Designing a nanobody against a Hyphomicrobium GIY-YIG protein

The starting design is a 119-residue nanobody, modelled against the side of its target, a GIY-YIG domain-containing protein from Hyphomicrobium. Every structure here is predicted, and every verdict on binding is computed from those structures rather than measured.

Target: MGLQGFAPQKNVERIPAVYWPGVSGALHLHWAFSCRELPPFAAGHFNYVFVRSMPDGERTPLFIGETANFIERMQDHEQWRNAICLGMNEVHVNLSADSYWGRRLIESDLLQTHRPPLNRG

Starting nanobody: QVQLVESGGGLVQAGGSLRLSCAASGSISGIKIMGWYRQAPGKQRELVAAIADDGSTYYADSVKGRFTISRDNAKNTVYLQMNSLKPGDTAVYYCNLLQKLDDELYLYWGQGTQVTVSS

The predicted pose of the binder on its target:
Amino acid sequence: MGLQGFAPQKNVERIPAVYWPGVSGALHLHWAFSCRELPPFAAGHFNYVFVRSMPDGERTPLFIGETANFIERMQDHEQWRNAICLGMNEVHVNLSADSYWGRRLIESDLLQTHRPPLNRG
Amino acid sequence: QVQLVESGGGLVQAGGSLRLSCAASGSISGIKIMGWYRQAPGKQRELVAAIADDGSTYYADSVKGRFTISRDNAKNTVYLQMNSLKPGDTAVYYCNLLQKLDDELYLYWGQGTQVTVSS
């Protein structure tokens, strides 16, 4: 990757894309963020996956959910703390749905495939 | 391909006000969110305020009621009006933006502007 000129590209990062398959056969595009700091889209609504990502590239989904207000949900989110204890280091977010029911459909499609430990209680 | 230029930082006495500006230039299509983070010495960077392309906003609890984020779409500029400043607001303030282009997502950061609040 070449950086050049007045504004070398060291102040820009491409957010990695990760596809999670659903039971429908759909591949749901997600954007992988580190959970070390809040994502810049705190005012958005989206689907999300709490993920443990290992150095060898293995990614384990720990919790699957949806929210209309990510930050408000995270302040009181019981499963956030549980996911941290299970080794969560990434949050994958899906920005494709624009309605509550659209987000619920994506959530259901993913849950029927992956069965994360924190969604079972 | 997006450049961010912050301005408006400086030294101010407690109780005072400052207005930060961040102008975006270059390939500006697909900007979804613009926002402000801050980092004080020895602390983790924290999100202060954000504004999405639909006008929805977020504020950290520590600044609610004192800070206002706004956006001028014609100038591709985001502002942070900071009122009732406290010494605890002292930090480098960074503008950022999130740009979605088809199947790619980019996060851009400005160089930062210092805000110092004296007691």
């Amino acid at each position: 990757m070449g950086l050049q000129g007045f504004a070398p590209q060291k102040n820009v990062e491409r957010i990695p894309a990760v596809y999670w398959p659903g039971v429908s056969g759909a591949l749901h595009l997600h954007w992988a963020f580190s959970c070390r700091e809040l994502p810049p889209f705190a005012a958005g609504h989206f689907n999300y996956v709490f993920v443990r990502s290992m150095p060898d590239g293995e990614r384990t989904p720990l919790f699957i959910g949806e929210t209309a207000n990510f930050i408000e949900r995270m302040q009181d989110h019981e499963q956030w703390r549980n996911a941290i204890c299970l080794g969560m280091n990434e949050v994958h977010v899906n920005l494709s749905a624009d309605s509550y029911w659209g987000r619920r459909l994506i959530e259901s499609d993913l849950l029927q495939t992956h069965r994360p430990p924190l969604n079972r209680g | 391909q997006v450049q961010l230029v912050e301005s408006g930082g400086g030294l101010v006495q407690a109780g005072g006000s400052l207005r930060l500006s961040c102008a975006a230039s270059g390939s500006i299509s697909g900007i979804k969110i613009m926002g402000w983070y801050r980092q004080a010495p020895g602390k983790q960077r924290e999100l202060v305020a954000a504004i999405a392309d639909d006008g929805s906003t977020y504020y950290a609890d520590s600044v609610k009621g004192r800070f206002t984020i706004s956006r001028d779409n014609a100038k591709n500029t985001v502002y942070l009006q900071m009122n009732s400043l406290k010494p605890g607001d002292t930090a480098v303030y960074y503008c950022n933006l999130l740009q979605k282009l088809d199947d790619e997502l980019y996060l851009y950061w400005g160089q930062g502007t210092q805000v110092t609040v004296s007691s």

Residues are numbered sequentially along each chain, without an antibody numbering scheme. The binder's CDR3 runs beside target residues 11 to 15, with backbone hydrogen bonds from L105, L107 and the neighbouring framework W109. Binder I33, Y37, Y58 and L98 gather around the target loop spanning L38 to A43, while binder R45 and E104 form salt bridges with target E37 and R14. Each mutant is built on the running best and compared with it, and all swaps are in the binder.

Mutant 1. What happens when S56K and Y108K put lysines into CDR2 and CDR3? Result: Predicted binding is far weaker. S56 had hydrogen bonded to the backbone of target A43, and Y108 had rested on target V12. The mutant has no reliable placement, so its new contacts cannot be read.

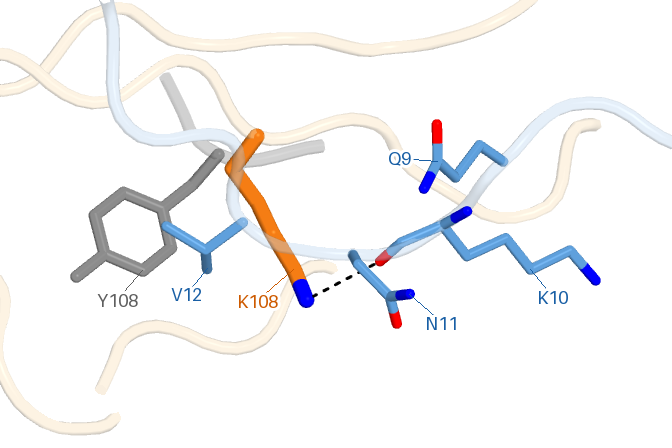
Y108K near target Q9, K10, N11 and V12, with the old side chain gray, the new one orange and target residues blue. These views use one predicted model apiece and draw its polar contacts as dashes; the text follows the consensus of the predictions, so the two can differ.

Mutant 2. How does CDR3 respond to E104Q and L105R? Result: By the model, the mutant is much less likely to bind. No trustworthy pose emerges. Glutamine removes the charge that paired with target R14, and arginine brings a charge where leucine lay against hydrophobic target I15, W31 and F33. Either could be costly.

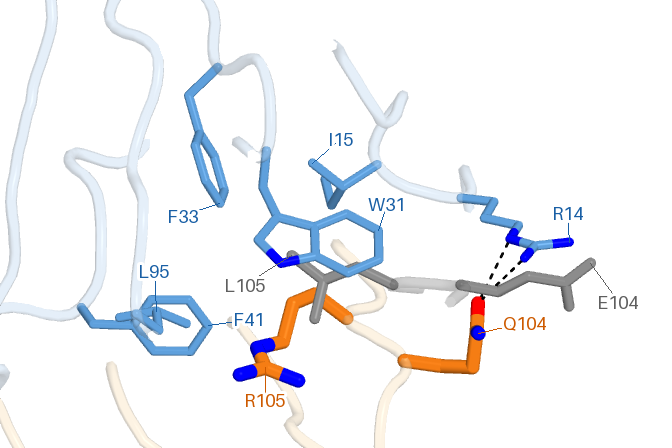
L105R and E104Q with target R14, I15, W31, F33, F41 and L95.

Mutant 3. What comes of enlarging two CDR3 side chains with D103E and L107F? Result: The swaps are predicted to diminish binding. Position 103 only grazes the target in either form. F107 keeps the backbone bond to target E13 and leans on I15 and P40, but binder R45 loses its salt bridge, perhaps because the ring disturbs the fit.

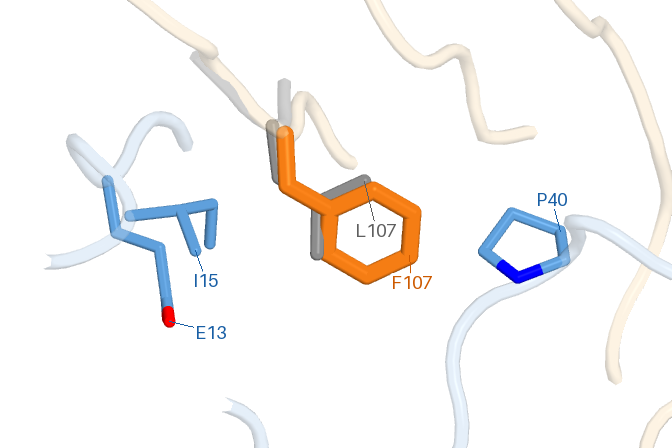
L107F beside target E13, I15 and P40.

Mutant 4. What about I33A in CDR1 with D102V in CDR3? Result: Predicted binding is stronger, and both swaps enter the running best. Alanine keeps isoleucine's contact with target F41 but gives up P40, while position 102 has no lasting contact before or after. The contacts do not explain the gain.

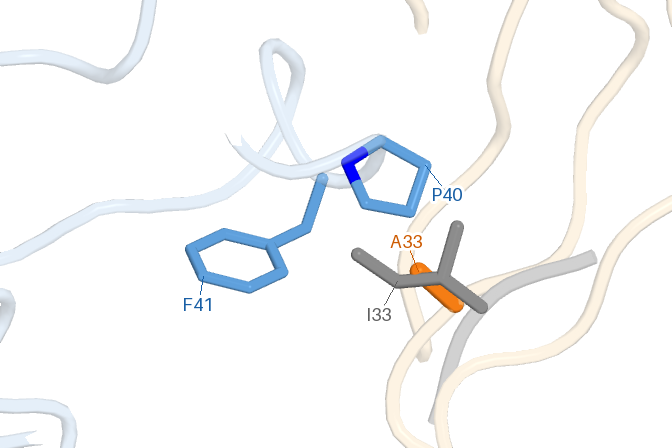
I33A next to target P40 and F41.

Mutant 5. What follows from shortening two CDR3 side chains with E104D and L107S? Result: The pair is predicted to boost binding and is carried forward. In the running best, E104 only brushed target R14, whereas D104 forms a salt bridge with it. S107 retains the backbone bond to target E13 and contact with I15 but releases P40, which binder A33 and L98 now reach. A smaller residue may let that loop settle differently.

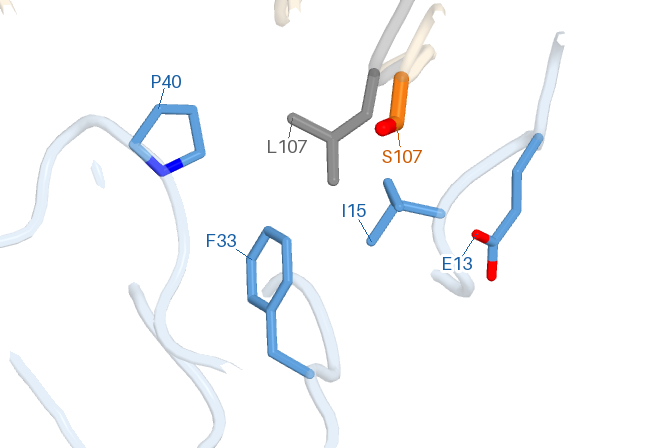
L107S with target E13, I15, F33 and P40.

Mutant 6. How do the branched side chains of G35I and L105V fare? Result: Predicted binding is much weaker. CDR1's G35 sat just within reach of target P40, and isoleucine finds no stable contact there. V105 preserves the backbone bond and touches target I15 and W31, but seems too short to reach F33.

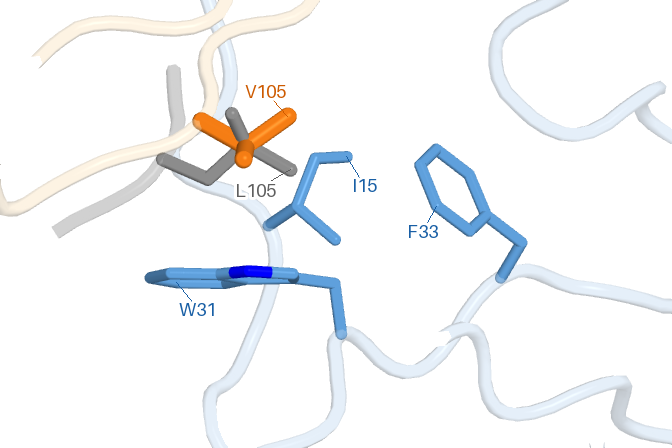
L105V facing target I15, W31 and F33.

Mutant 7. What if K100L and S107R move a positive charge along CDR3? Result: The model rates this mutant far less likely to bind. Position 100 trades target W31 for F41, and the binder shifts. R107 keeps serine's contacts with target E13 and I15, so its extra length brings no evident benefit.

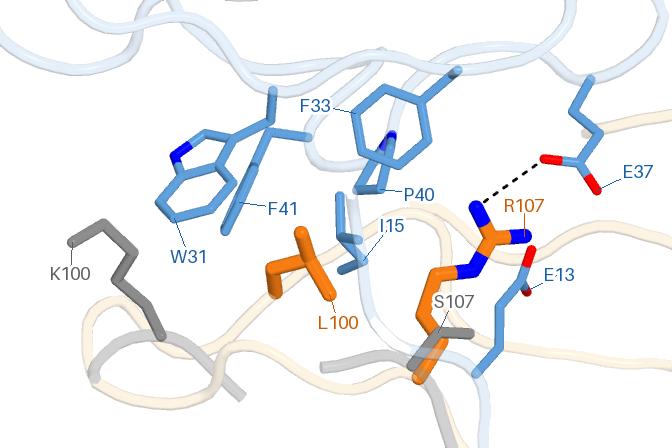
S107R and K100L among target E13, I15, W31, F33, E37, P40 and F41.

Mutant 8. What is the effect of G35N in CDR1 with D54G in CDR2? Result: Predicted binding is weaker. Position 54 loses a faint touch on target H45. N35 presses on target P40, but binder A33 loses that contact and binder Y37 loses its hydrogen bond to the target L38 backbone. A side chain at 35 may crowd its neighbours.

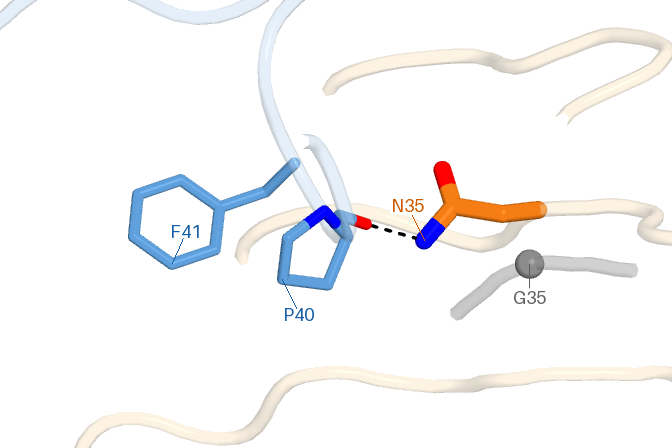
G35N beside target P40 and F41.

Mutant 9. How does CDR3 take L105P and Y108K? Result: These swaps are predicted to diminish binding sharply. L105 had gripped target I15, W31 and F33, and Y108 had covered Q9 and V12. The binder now adopts another pose, with neither position steadily engaged. Proline has no backbone NH to donate, which could undermine the pairing with target I15.

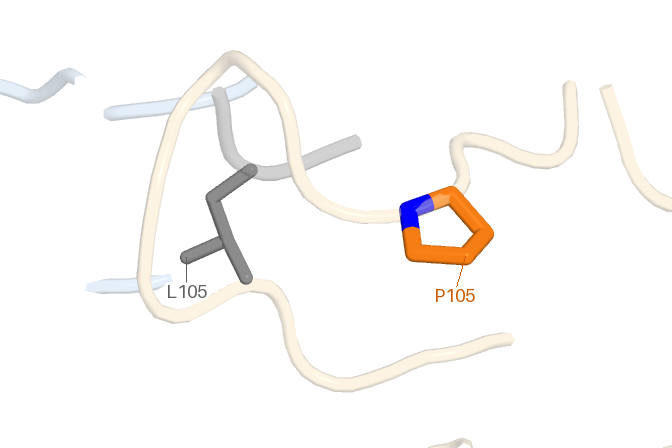
L105P, with the old binder laid onto the new pose and no target residue near enough to draw.

Mutant 10. What do L98M and D103G do in CDR3? Result: This mutant is more likely to bind, by the model, and becomes the running best. M98 keeps leucine's contacts with target F33, P40 and F41 and adds I15, plausibly because its flexible chain fits the hydrophobic patch more closely. Position 103 stays marginal, and binder K32 gains target F41.

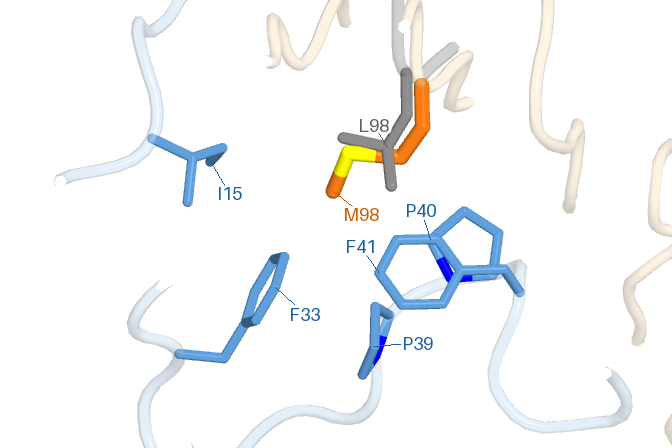
L98M among target I15, F33, P39, P40 and F41.

Mutant 11. Where do G103T and Y108R, both in CDR3, lead? Result: Binding is predicted to be weaker. T103 skims target W31 as glycine did, and R108 still meets target V12, though binder K32 lets go of F41. The contacts say little, but glycine's flexibility or tyrosine's ring may be missed.

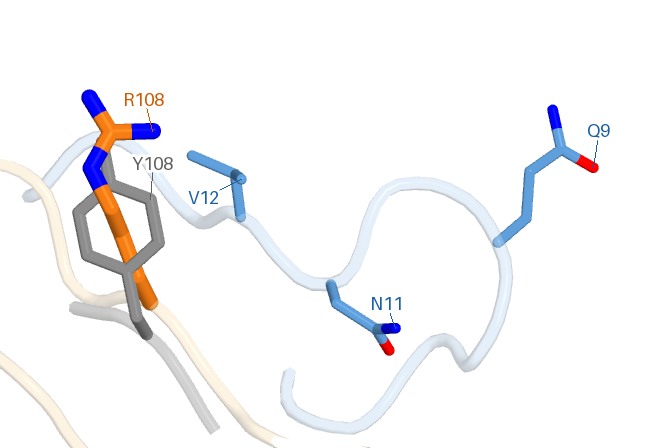
Y108R near target Q9, N11 and V12.

Mutant 12. What happens with M34A in CDR1 and Y58W in CDR2? Result: Predicted binding is stronger, so both swaps are kept. Position 34 hardly meets target P40 in either form. Where Y58 in the running best lay only on target I71, W58 spans A42, I71 and Q75, and binder L47 also reaches I71. The broader ring probably helps, although it is not tested alone.

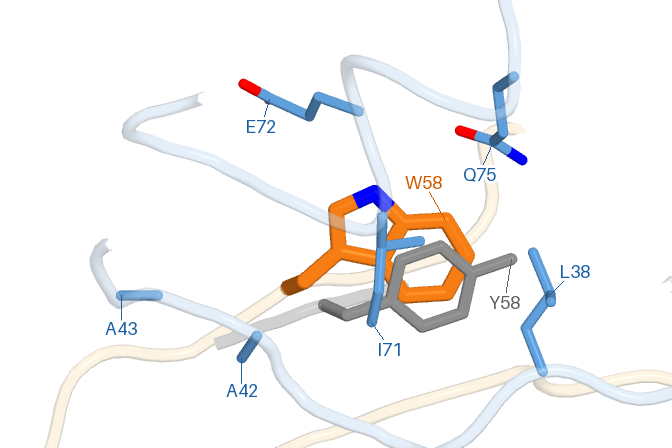
Y58W with target L38, A42, A43, I71, E72 and Q75.

Mutant 13. How do A33Y in CDR1 and A50P in CDR2 compare with the two alanines? Result: By the model, binding becomes less likely. Both keep their old contacts, with Y33 adding target F46 and P50 adding A42. However, binder K32, L47 and W109 lose target F41, P40 and E37, respectively, suggesting that local gains unsettle the wider fit.

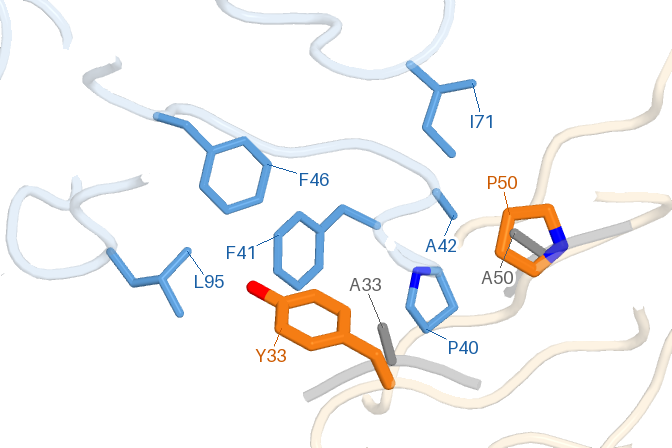
A33Y and A50P near target P40, F41, A42, F46, I71 and L95.

Mutant 14. What do G35R and A50Y make of two sites facing target P40? Result: The pair is predicted to diminish binding greatly. R35 scarcely engages the loop, while Y50 leaves P40 for target A42, A43 and I71 and bonds to the A43 backbone. The binder shifts, losing its Y37 hydrogen bond and R45 salt bridge. There appears to be too little room for this bulk.

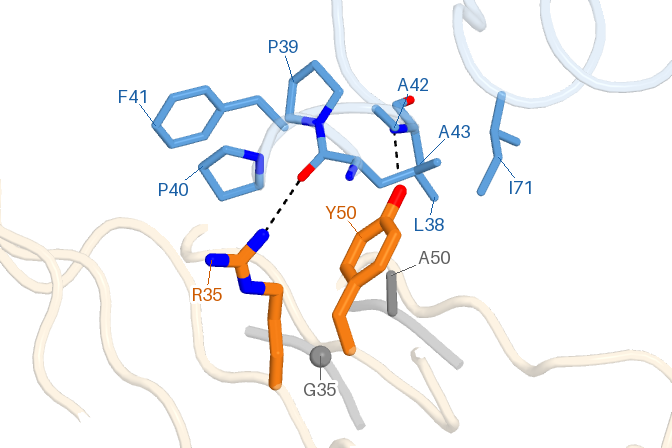
A50Y and G35R with target L38 through A43 and I71.

Mutant 15. What about replacing serines in CDR2 and CDR3 with S56L and S107K? Result: Predicted binding is far weaker. Position 56 remains at the fringe of the interface. K107 keeps the backbone bond and adds a salt bridge to target E37, yet binder M98 loses target I15 and K100 loses L95. A new charge pair does not guarantee a better fit.

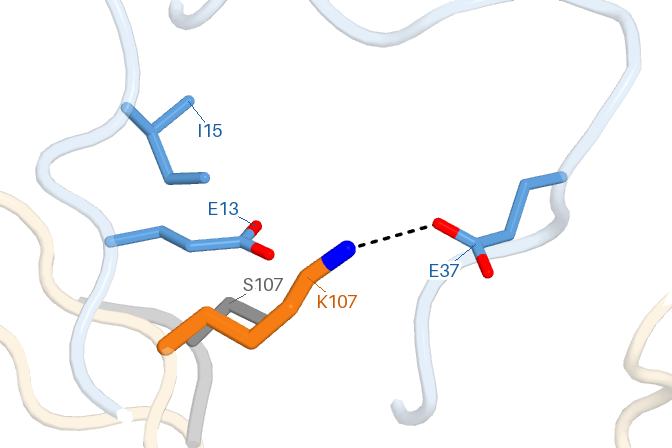
S107K near target E13, I15 and E37.

Mutant 16. How do two tyrosines, A52Y in CDR2 and D104Y in CDR3, perform? Result: The mutant is much less likely to bind, by the model. Alanine barely reached the loop, whereas Y52 hydrogen bonds to the backbone of target P40 and A43. But Y104 merely rests on target R14, with no salt bridge, and binder W58 loses A42 and Q75. These losses may outweigh the new bonds.

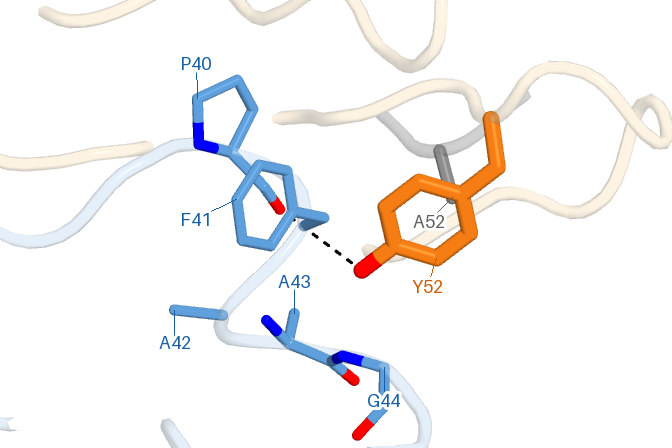
A52Y beside target P40 through G44.

Mutant 17. What do the CDR3 swaps N96F and Y108F bring? Result: Predicted binding is much weaker. F108 meets target V12 as tyrosine did. F96 turns a slight touch on target P40 into close packing, but binder A33 loses P40, W58 loses Q75 and S107 loses I15. Crowding at 96 is one possible cause, and the missing hydroxyl at 108 is another.

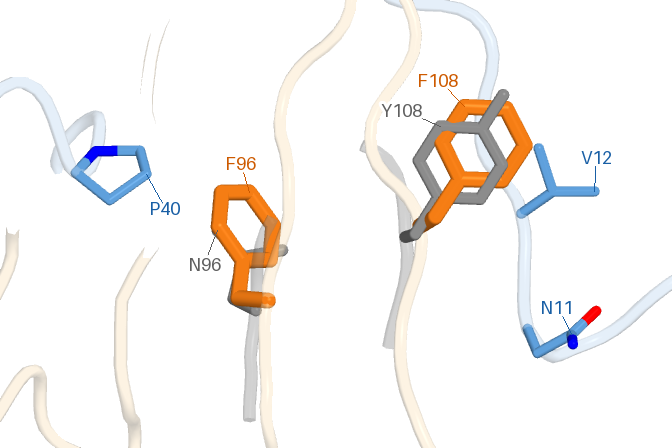
Y108F and N96F with target N11, V12 and P40.

Mutant 18. What if N96I and L105I place two isoleucines in CDR3? Result: The swaps are predicted to diminish binding substantially. I96 packs against target P40 more than asparagine did. I105 keeps the backbone bond and target I15 and W31 but, like valine, misses F33. Since isoleucine matches leucine in size, side-chain shape seems to matter here.

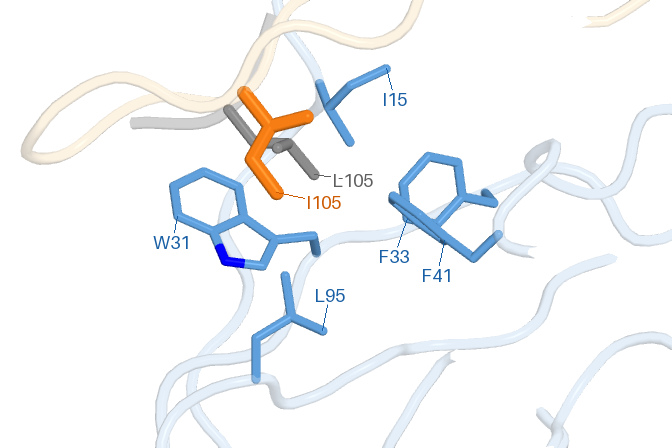
L105I among target I15, W31, F33, F41 and L95.

Mutant 19. What comes of K32W in CDR1 with W58L in CDR2? Result: The model makes binding far less likely. W32 keeps target F41 and adds L95. L58 retains target A42 and I71 and gains A43, but no longer reaches Q75, while binder L47 loses P40 and I71. This again suggests value in a broad ring at 58.

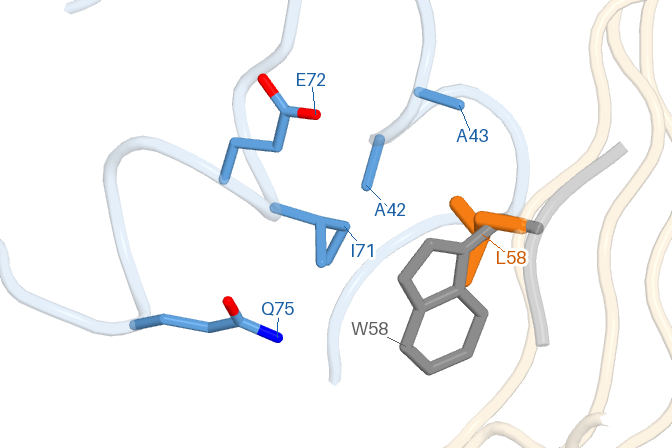
W58L with target A42, A43, I71, E72 and Q75.

The best design overall is mutant 12, which carries I33A, M34A, Y58W, L98M, D102V, D103G, E104D and L107S. Its interface is confidently modelled, and its predicted binding is far stronger than the starting design's.

Final nanobody: QVQLVESGGGLVQAGGSLRLSCAASGSISGIKAAGWYRQAPGKQRELVAAIADDGSTWYADSVKGRFTISRDNAKNTVYLQMNSLKPGDTAVYYCNLMQKLVGDLYSYWGQGTQVTVSS

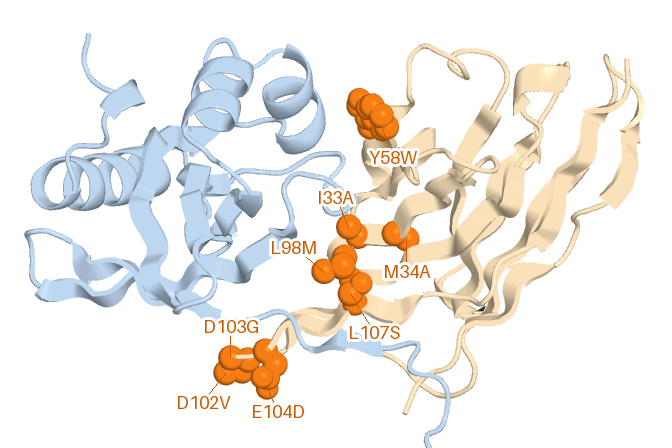
The whole final complex, with the target pale blue, the binder pale orange and side chains that differ from the start as orange spheres.

So what does this target want? Swaps were always paired, so single-position preferences are inferences. The predictions favor a CDR3 whose backbone bonds to target I15, E13 and N11 through binder 105, 107 and framework 109. Along it, they favor aspartate at 104 for target R14, leucine at 105 for I15, W31 and F33, a small serine at 107, and tyrosine at 108 over V12.

Around target P40 and F41, they favor a flexible, hydrophobic methionine at binder 98 with small neighbours: alanine at 33 and 50, glycine at 35 and asparagine at 96. Tryptophan at 58 covers target A42, I71 and Q75, while framework Y37 and R45 hold the L38 backbone and E37.

The predictions argue against added bulk facing P40, replacing L105, removing the negative charge at 104, and long positive side chains at 107 or 108. They tend to favor a new contact only when the surrounding interface keeps its main anchors.